Editing a helical minibinder against a methyltransferase domain

An isoleucine just past a run of glycines formed a hydrophobic knob on the target, a methyltransferase type 11 domain-containing protein from Actinomycetota. The binder set against it was a helical protein of 82 residues. All structures were computer models, and all changes in binding were predicted from them rather than measured.

Target sequence: MVMIDIGGGTIPAAGCINLDPHHGQGEWRRKIQDGIPMPDNSVVAVRASHVMEHVPSGDERLFVMNEVYRVLISGGTFEIIVPCVGANGKLIEGWWAYADPTHVSFWYYPESWLYFCDGPFKPNADYGMKIWSALRDEDMELRMGWEARVVLRKP

Starting binder: MHLDTTRLRRAATSRPLKRILEEQIEAVERAVASGNATLKSVKEGVMRGFMEEIPKIDDPDDRYTALKLKDHLIDLVEPAYQ

In silico complex, binder last:
């Protein structure tokens, strides 16, 4: 069974194929925006740690979310670890998300994930995105108020 | 508790990475051994320890590797608290 670490760098998660533009091997040496070289419904788990803040919001983010969805089996997971902003309705504690000049897009915890998931945000079908399973509390973690770890599940 | 940190130590190839990783492994082991640390507080300690040092690292590849080491160390700690 295949597991993928997007942007694993020099130390990809154990047991994962490293999809990384600098450290990937062969066809895996690419940006996530170039797509995942796997058939539909062939991957059990995907992880992206400190990658998604470098994918511009809008069409590129939608492409990446749909591409991961495409390759995952039913019940497969997408684990995202990313700096975040706007946590819990308080004034921004997400200094890191803003301060690093290489960050090109922001994730608002938890609402940025809710748009992709079954739940209250009905416009998501209108945006051409695939709909992930409703978020479960045990799949969500806000660390120090400024880093999110969220696991999405393909229905 | 002894964490199996072999893979992380192998990936820490530069002096700055070795120093930060050793400090954080030792801090985690001390916190767990104290019997007074929660999983949440141990994770926050790792977060704080790495994030204070990462901006001081000159090599951008080492800065990215340090972020990965932070995540992997947190991943190792979580099951050990079960």
């Amino acid at each position: 069974m295949v597991m993928i670490d997007i942007g694993g760098g020099t130390i990809p998660a154990a047991g994962c194929i490293n999809l990384d533009p600098h450290h990937g091997q062969g066809e895996w040496r690419r940006k996530i925006q170039d797509g995942i070289p796997m058939p539909d419904n062939s991957v059990v788990a995907v992880r992206a740690s400190h990658v998604m803040e470098h994918v511009p919001s809008g069409d590129e983010r939608l492409f990446v979310m749909n591409e991961v969805y495409r390759v995952l089996i039913s019940g497969g997971t997408f684990e995202i670890i990313v700096p975040c902003v706007g946590a819990n309705g308080k004034l921004i504690e997400g200094w890191w998300a803003y301060a690093d000049p290489t960050h090109v897009s922001f994730w608002y915890y938890p609402e940025s994930w809710l748009y992709f998931c079954d739940g209250p945000f009905k416009p998501n079908a209108d945006y051409g995105m695939k709909i992930w399973s409703a978020l479960r509390d045990e799949d969500m973690e806000l660390r120090m108020g400024w880093e999110a770890r969220v696991v999405l599940r393909k229905p | 508790m002894h964490l199996d940190t072999t893979r992380l130590r192998r990936a820490a190839t530069s002096r700055p990475l070795k120093r930060i990783l050793e400090e954080q492994i030792e801090a985690v082991e001390r916190a767990v051994a104290s019997g007074n640390a929660t999983l949440k507080s141990v994770k926050e300690g790792v977060m704080r320890g790495f994030m204070e040092e990462i901006p001081k690292i000159d090599d951008p590849d080492d800065r990215y590797t340090a972020l990965k080491l932070k995540d992997h160390l947190i991943d190792l700690v979580e099951p050990a608290y079960q």

The knob, target Ile11, touched binder Leu8 and Ala11 from helix 1 and Lys68 and His72 from helix 4. Binder Tyr64 and Lys68 hydrogen-bonded to the backbone of target Gly7, and binder Asp75 formed a salt bridge with target Arg47. Helix 3 laid Met47 and Met51 across a patch that included target Trp96, Met144 and Trp146. This design was the initial baseline, the running best on which each mutant was built and against which it was judged.

The first mutant changed Ser34 to Thr, Pro55 to Val and His72 to Asn, and predicted binding improved. Only position 72 touched the target. The smaller Asn kept the packing and backbone hydrogen bond to target Ile11 but gave up Ala13, while binder Arg48 newly met target Met144 and binder Leu69 met Ile11. No single edit could be credited, and all three entered the baseline.

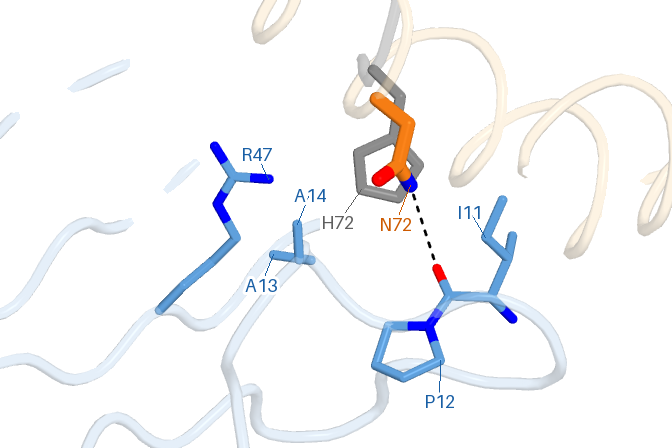
His72 to Asn, with the old side chain gray, the new one orange, and target residues including Ile11 and Ala13 blue. Each close-up shows one of several predicted models, with close polar atoms joined by dashes; the discussion ignores those that don't recur across predictions.

With Met47 to Phe, Ile74 to Leu and Asp75 to His, predicted affinity fell sharply. Phe47 kept the methionine's partners and added target Arg143, which position 74 still only grazed. His75, however, lost the salt bridge to target Arg47. Removing that charge pair may have been costly, even though binder Asp71 gained one with Arg143.

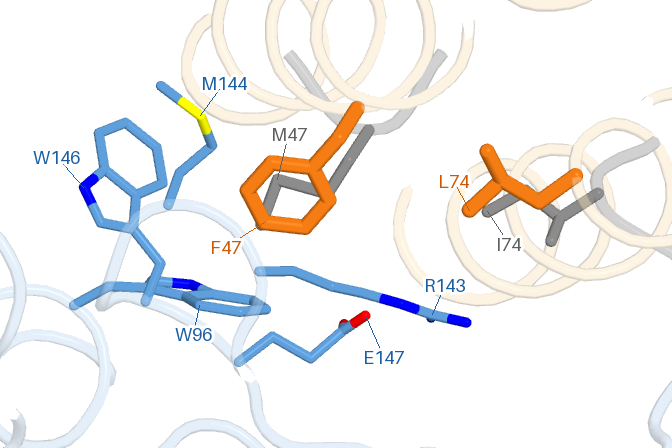
Met47 to Phe and Ile74 to Leu, with target Arg143, Met144 and Trp146.

Changing Leu8 to Phe, Leu69 to Tyr and Lys70 to Phe made predicted binding much weaker. Both leucines had rested on target Ile11, and Lys70 had paired with target Glu147. The mutant could not be placed reliably, so crowding by the rings and loss of the charge remained only possible explanations.

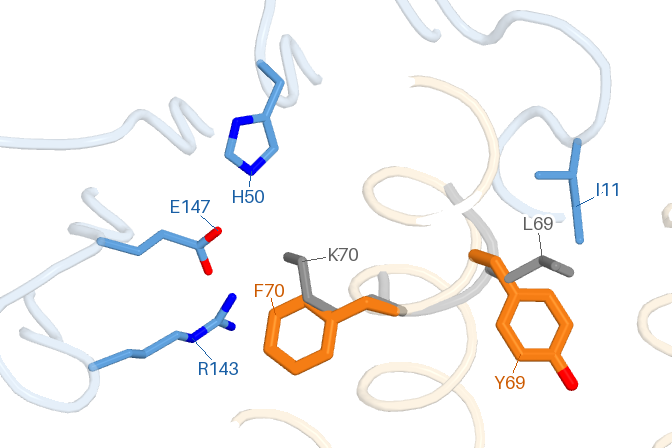
Lys70 to Phe and Leu69 to Tyr, with target Ile11 and Glu147.

Computed binding went down with Met51 to Lys and Leu67 to Asn. Lys51 still lay against target Trp96 and Trp146, and Asn67 against target His50. Since the partners were the same, the likely cost was placing charged or polar groups where hydrophobic side chains had covered aromatic rings.

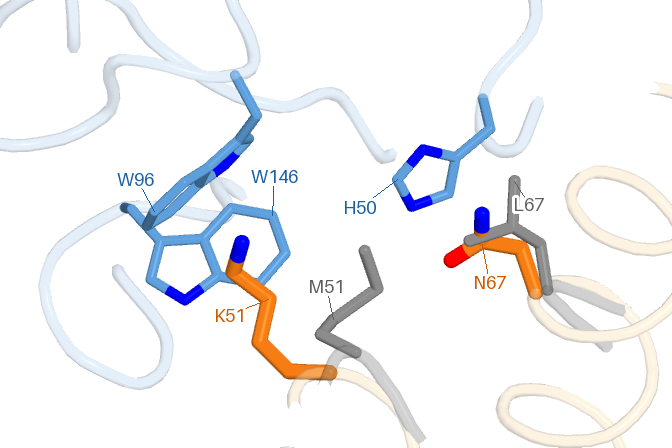
Met51 to Lys and Leu67 to Asn, with target His50, Trp96 and Trp146.

The next mutant combined Arg7 to Lys, Met51 to Ile and Tyr64 to Arg, and predicted binding was reduced. Arg7 had touched target Ile11 and Ala14 and hydrogen-bonded to the Pro12 backbone, while Tyr64 had held the glycine run. Neither replacement kept a steady contact. Ile51 retained both target tryptophans, which suggested that the loss arose along the glycine loop.

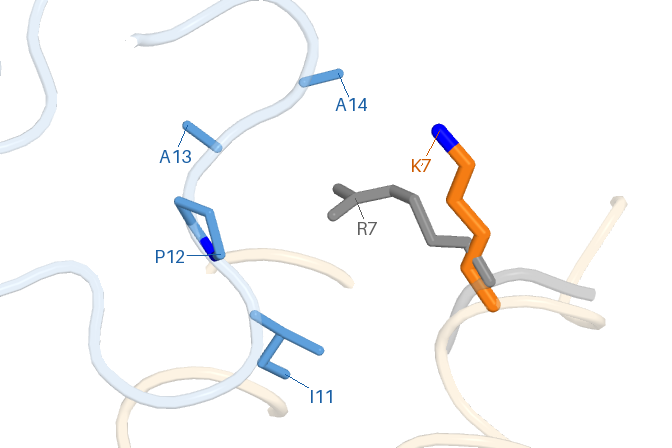
Arg7 to Lys, beside target Ile11 through Ala14.

Near the end of helix 4, Pro79 to Ala and Tyr81 to Phe made predicted binding stronger. Neither position touched the target steadily before or after, although binder Met47 gained contact with target Arg143. Proline lacks the amide hydrogen that a helix uses for its backbone bonds, so alanine may have steadied this segment. Both edits were carried forward.

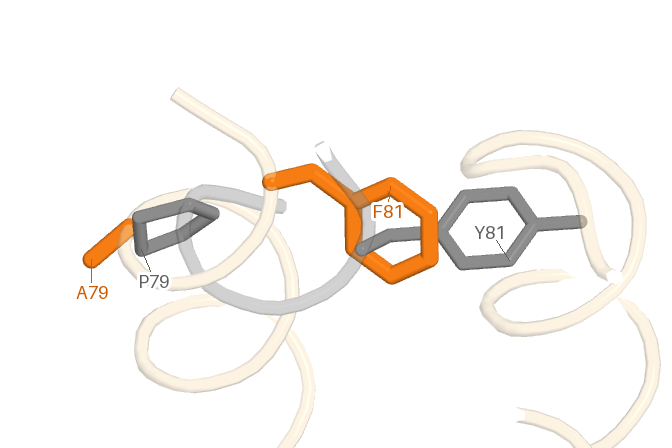
Pro79 to Ala and Tyr81 to Phe, with no target residue close enough to draw.

After Arg10 to Ala, Ser41 to Thr and Gln82 to Ala, predicted binding was essentially unchanged. None of these side chains, old or new, made a lasting contact with the target, and the edits were not kept.

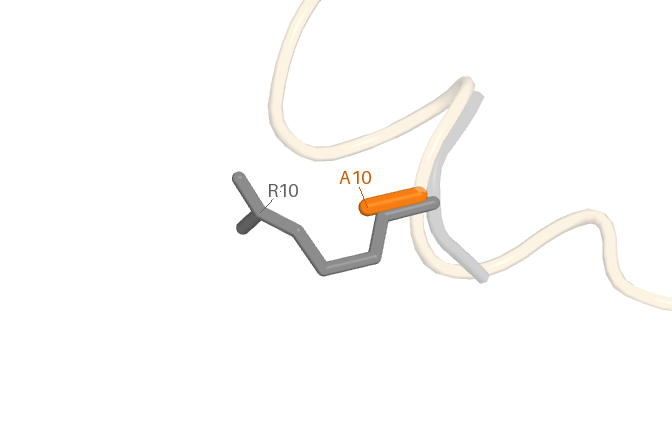
Arg10 to Ala, with no target residue in drawing range.

In helix 2, Lys18 to Arg, Ile20 to Leu and Ala31 to Val left computed binding about level. These conservative edits lay outside the interface and created no contacts, and the baseline stayed as it was.

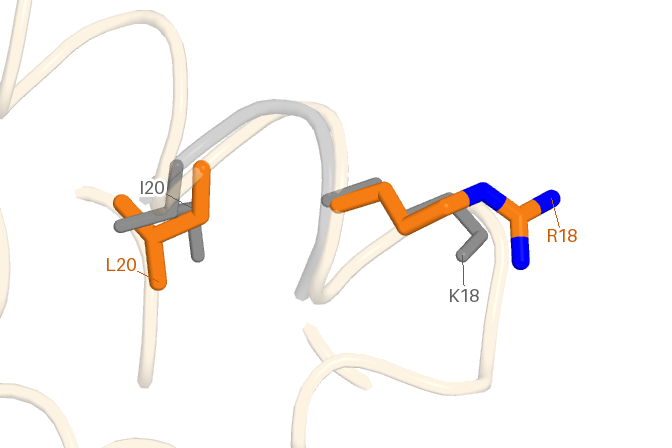
Lys18 to Arg and Ile20 to Leu, with no target residue nearby.

Tyr64 to Lys, Leu67 to Phe and Asp75 to Glu together greatly reduced predicted binding. Lys64 lost the hydrogen bond to target Gly7, and binder Leu69 and Asn72 came away from target Ile11. Phe67 still touched target His50 and Trp96, and Glu75 still paired with target Arg47. These larger side chains may have kept their partners at the price of shifting helix 4.

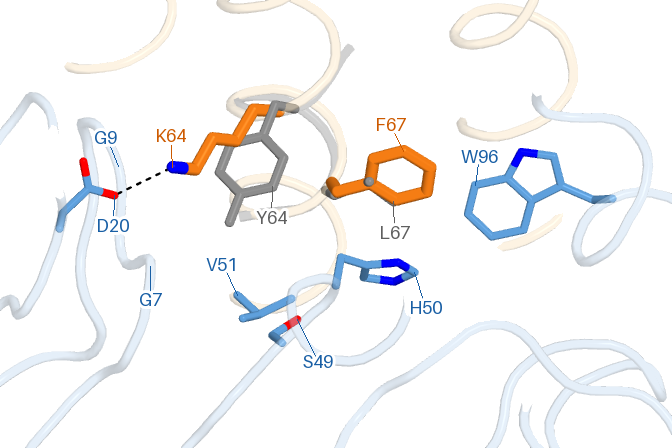
Tyr64 to Lys and Leu67 to Phe, with target Gly7, His50 and Trp96.

A mutant carrying Arg7 to Phe, Arg48 to Asn and Tyr64 to Asp showed a large fall in predicted affinity. Phe7 reached target Ile11, but its ring could not donate the hydrogen bond to Pro12. The short Asp64 lost target Gly7 and only brushed Gly9, and Asn48 scarcely reached target Met144. Lost bonds to the loop backbone were again a plausible cause.

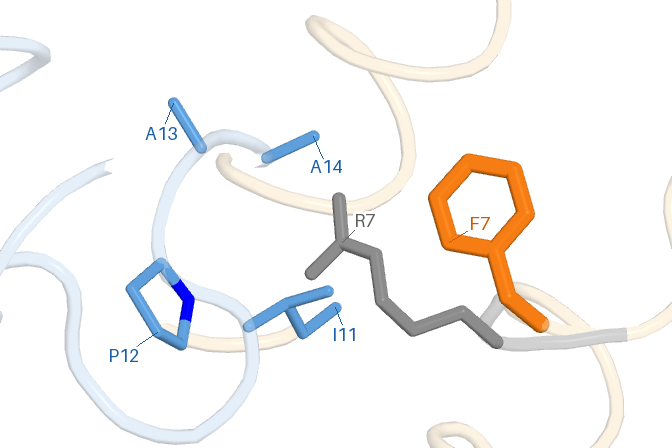
Arg7 to Phe, beside target Ile11, Pro12 and Ala14.

Predicted affinity rose with Ile20 to Leu, Gln24 to Met and Ile25 to Leu. None of these helix 2 positions contacted the target, yet binder Phe50 now met target Trp146, binder Met51 reached target Met144, and binder Tyr64 settled against target Gly7. Repacking within the binder may have adjusted its interface helices. Leu20 had brought no gain in an earlier combination, hinting that the other edits mattered. All three joined the baseline.

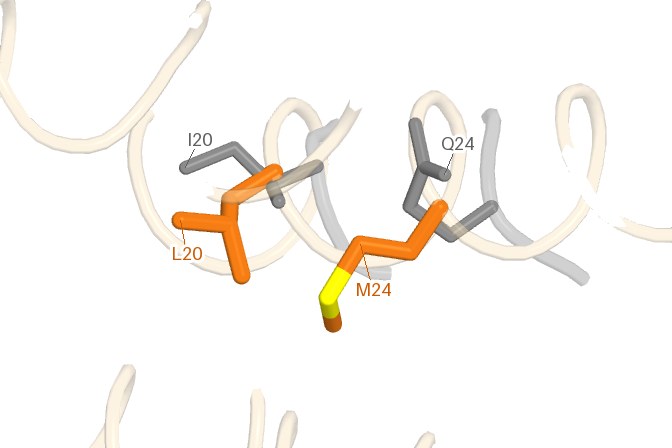
Ile20 to Leu and Gln24 to Met, with no target residue near enough to show.

With Val55 to Met, Lys68 to Phe and Asp71 to Leu, computed binding went down steeply. In the baseline, Val55 touched target Trp95, Lys68 hydrogen-bonded to the backbone of target Gly7 and Ser49, and Asp71 also bonded to Ser49. Phe and Leu side chains cannot make such bonds, but the mutant's position was too uncertain for its contacts to be read.

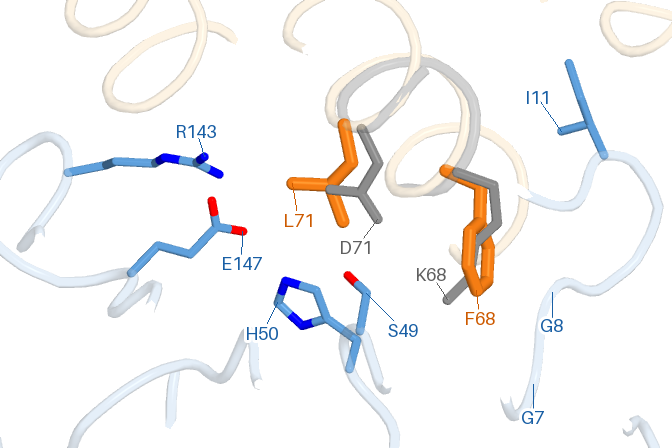
Lys68 to Phe and Asp71 to Leu, laid onto the earlier design's pose beside target Gly7 and Ser49.

Met24 to Gln, Asn72 to Gln and Ala79 to Pro gave far weaker predicted binding. Gln72 kept the asparagine's contacts with target Ile11, but binder Arg7 and Leu8 lost theirs, and binder Phe50 left target Trp146. New contacts from binder Leu67 and Ile74 evidently did not compensate. Because two edits reversed earlier accepted changes, the longer amide could not be blamed alone.

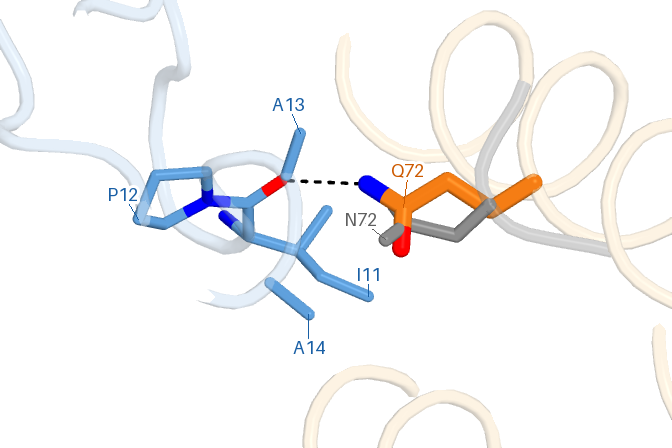
Asn72 to Gln, beside target Ile11 through Ala14.

Predicted binding was reduced by Thr65 to Leu and Leu67 to Arg. Leu65 traded a hydrogen bond with target Thr10 for packing against Ile11, a contact that binder Leu69 lost. Arg67 stayed on target His50 but brought a charge there. Either the missing hydroxyl or the added charge could have been responsible.

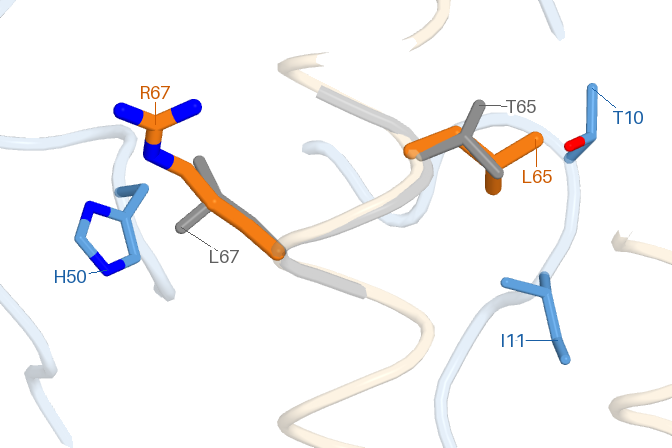
Thr65 to Leu and Leu67 to Arg, with target Thr10, Ile11 and His50.

The pair Thr5 to Val and Arg48 to Glu made little difference to predicted affinity. Position 5 lay in a loop off the interface, and Glu48 only skimmed target Met144, where the arginine had packed. That contact appeared dispensable, even with the charge reversed. Neither edit was kept.

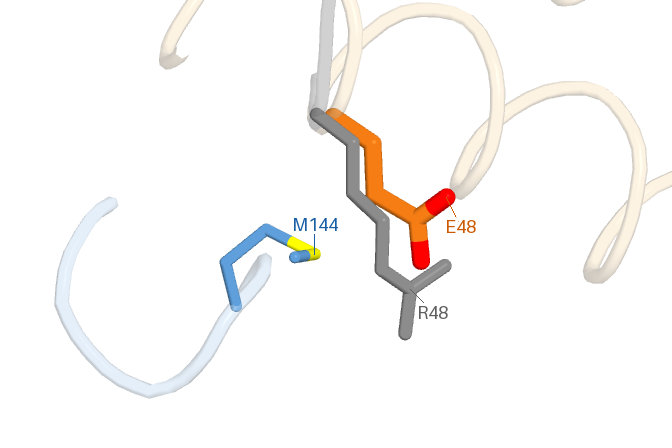
Arg48 to Glu, beside target Met144.

Along helix 4, Tyr64 to Ile, Lys68 to Val and Ile74 to Leu sent computed binding far down. Ile64 made no steady contact, and Val68 touched target Ile11 instead of bonding to Gly7 and Ser49. Position 74 remained marginal. Glycine leaves polar backbone groups accessible, and short hydrocarbon side chains were probably poor partners for them.

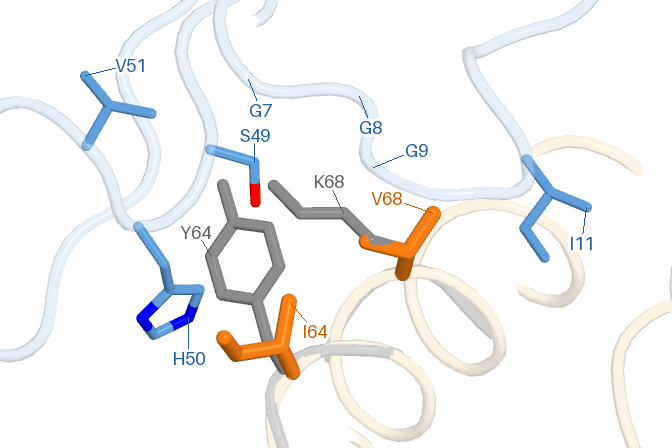
Lys68 to Val and Tyr64 to Ile, with target Gly7, Gly8, Ile11 and Ser49.

Predicted affinity fell with Glu44 to Arg and Asp71 to Ser. Arg44 still lay on target Met144 and Ser71 still bonded to target Ser49, so their direct contacts did not explain the result. The effect may have been indirect, since binder Thr65 lost its bond to target Thr10 and binder Leu69 left target Ile11.

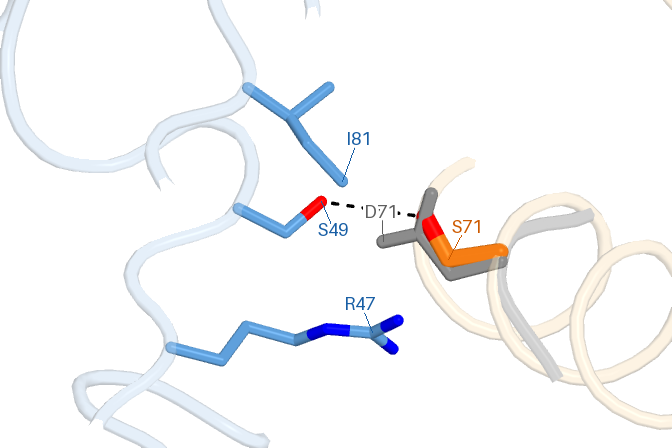
Asp71 to Ser, with target Arg47, Ser49 and Ile81.

Leu8 to Met and Glu44 to Met left predicted binding about the same. Met8 took over the contact with target Ile11, and Met44 the one with target Met144. A flexible nonpolar chain seemed adequate at both positions, but the baseline was retained.

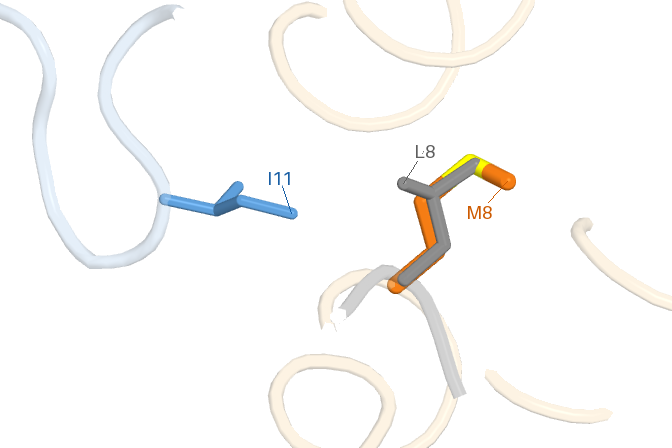
Leu8 to Met, beside target Ile11.

When Glu44 to Arg was combined with Lys68 to Met and Asp75 to Asn, predicted binding was much weaker. Met68 lay against target Gly8, Ile11 and Ser49 without the lysine's hydrogen bonds. Asn75 lost the salt bridge to target Arg47, and Arg44 hardly reached target Met144. The edits at 68 and 75 roughly preserved size, suggesting that shape could not stand in for the charged groups.

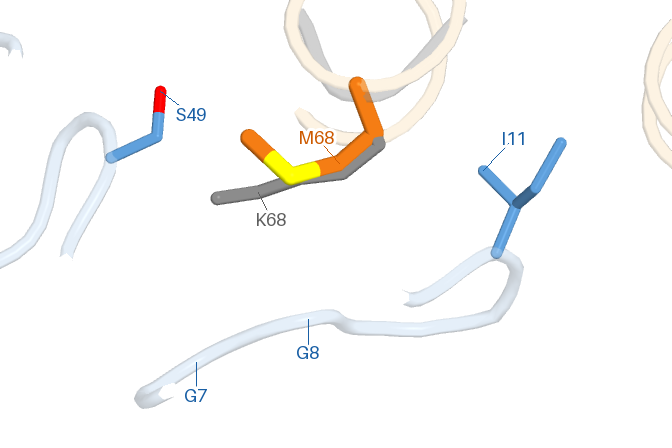
Lys68 to Met, with target Gly7, Gly8, Ile11 and Ser49.

The best design was therefore the baseline carrying Leu20, Met24, Leu25, Thr34, Val55, Asn72, Ala79 and Phe81. Its predicted binding was far stronger than that of the starting binder, and its interface was modelled with confidence.

Final binder: MHLDTTRLRRAATSRPLKRLLEEMLEAVERAVATGNATLKSVKEGVMRGFMEEIVKIDDPDDRYTALKLKDNLIDLVEAAFQ

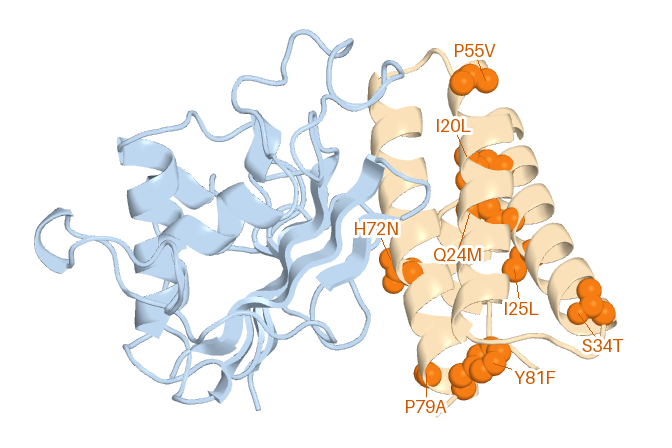
The whole final complex, with the target pale blue, the binder pale orange and side chains that differ from the start as orange spheres.

Against this target, the predictions favored a helix 4 that offered polar groups to the glycine loop and its neighbors. Binder Tyr64 and Lys68 bonded to the target backbone, Thr65 to target Thr10, and Asp71 to target Ser49, while binder Lys70 and Asp75 paired with target Glu147 and Arg47. Every mutant that replaced Tyr64, Lys68 or Asp75 had weaker predicted binding, although each carried other edits too. Around target Ile11, the favored arrangement was aliphatic packing from binder positions 8, 11 and 69, with Arg7 and Asn72 holding the loop backbone.

Across the target's tryptophan patch and His50, the predictions favored hydrophobic cover from binder Met47, Phe50, Met51, Val55 and Leu67, while positions 44 and 48 tolerated some change. Away from the interface, they favored the combinations that included a nonpolar residue at 24 and no proline at 79. They argued against polar or charged residues at 51 and 67, more tentatively against aromatic rings around Ile11, and most consistently against giving up hydrogen bonds to the backbone of the glycine loop.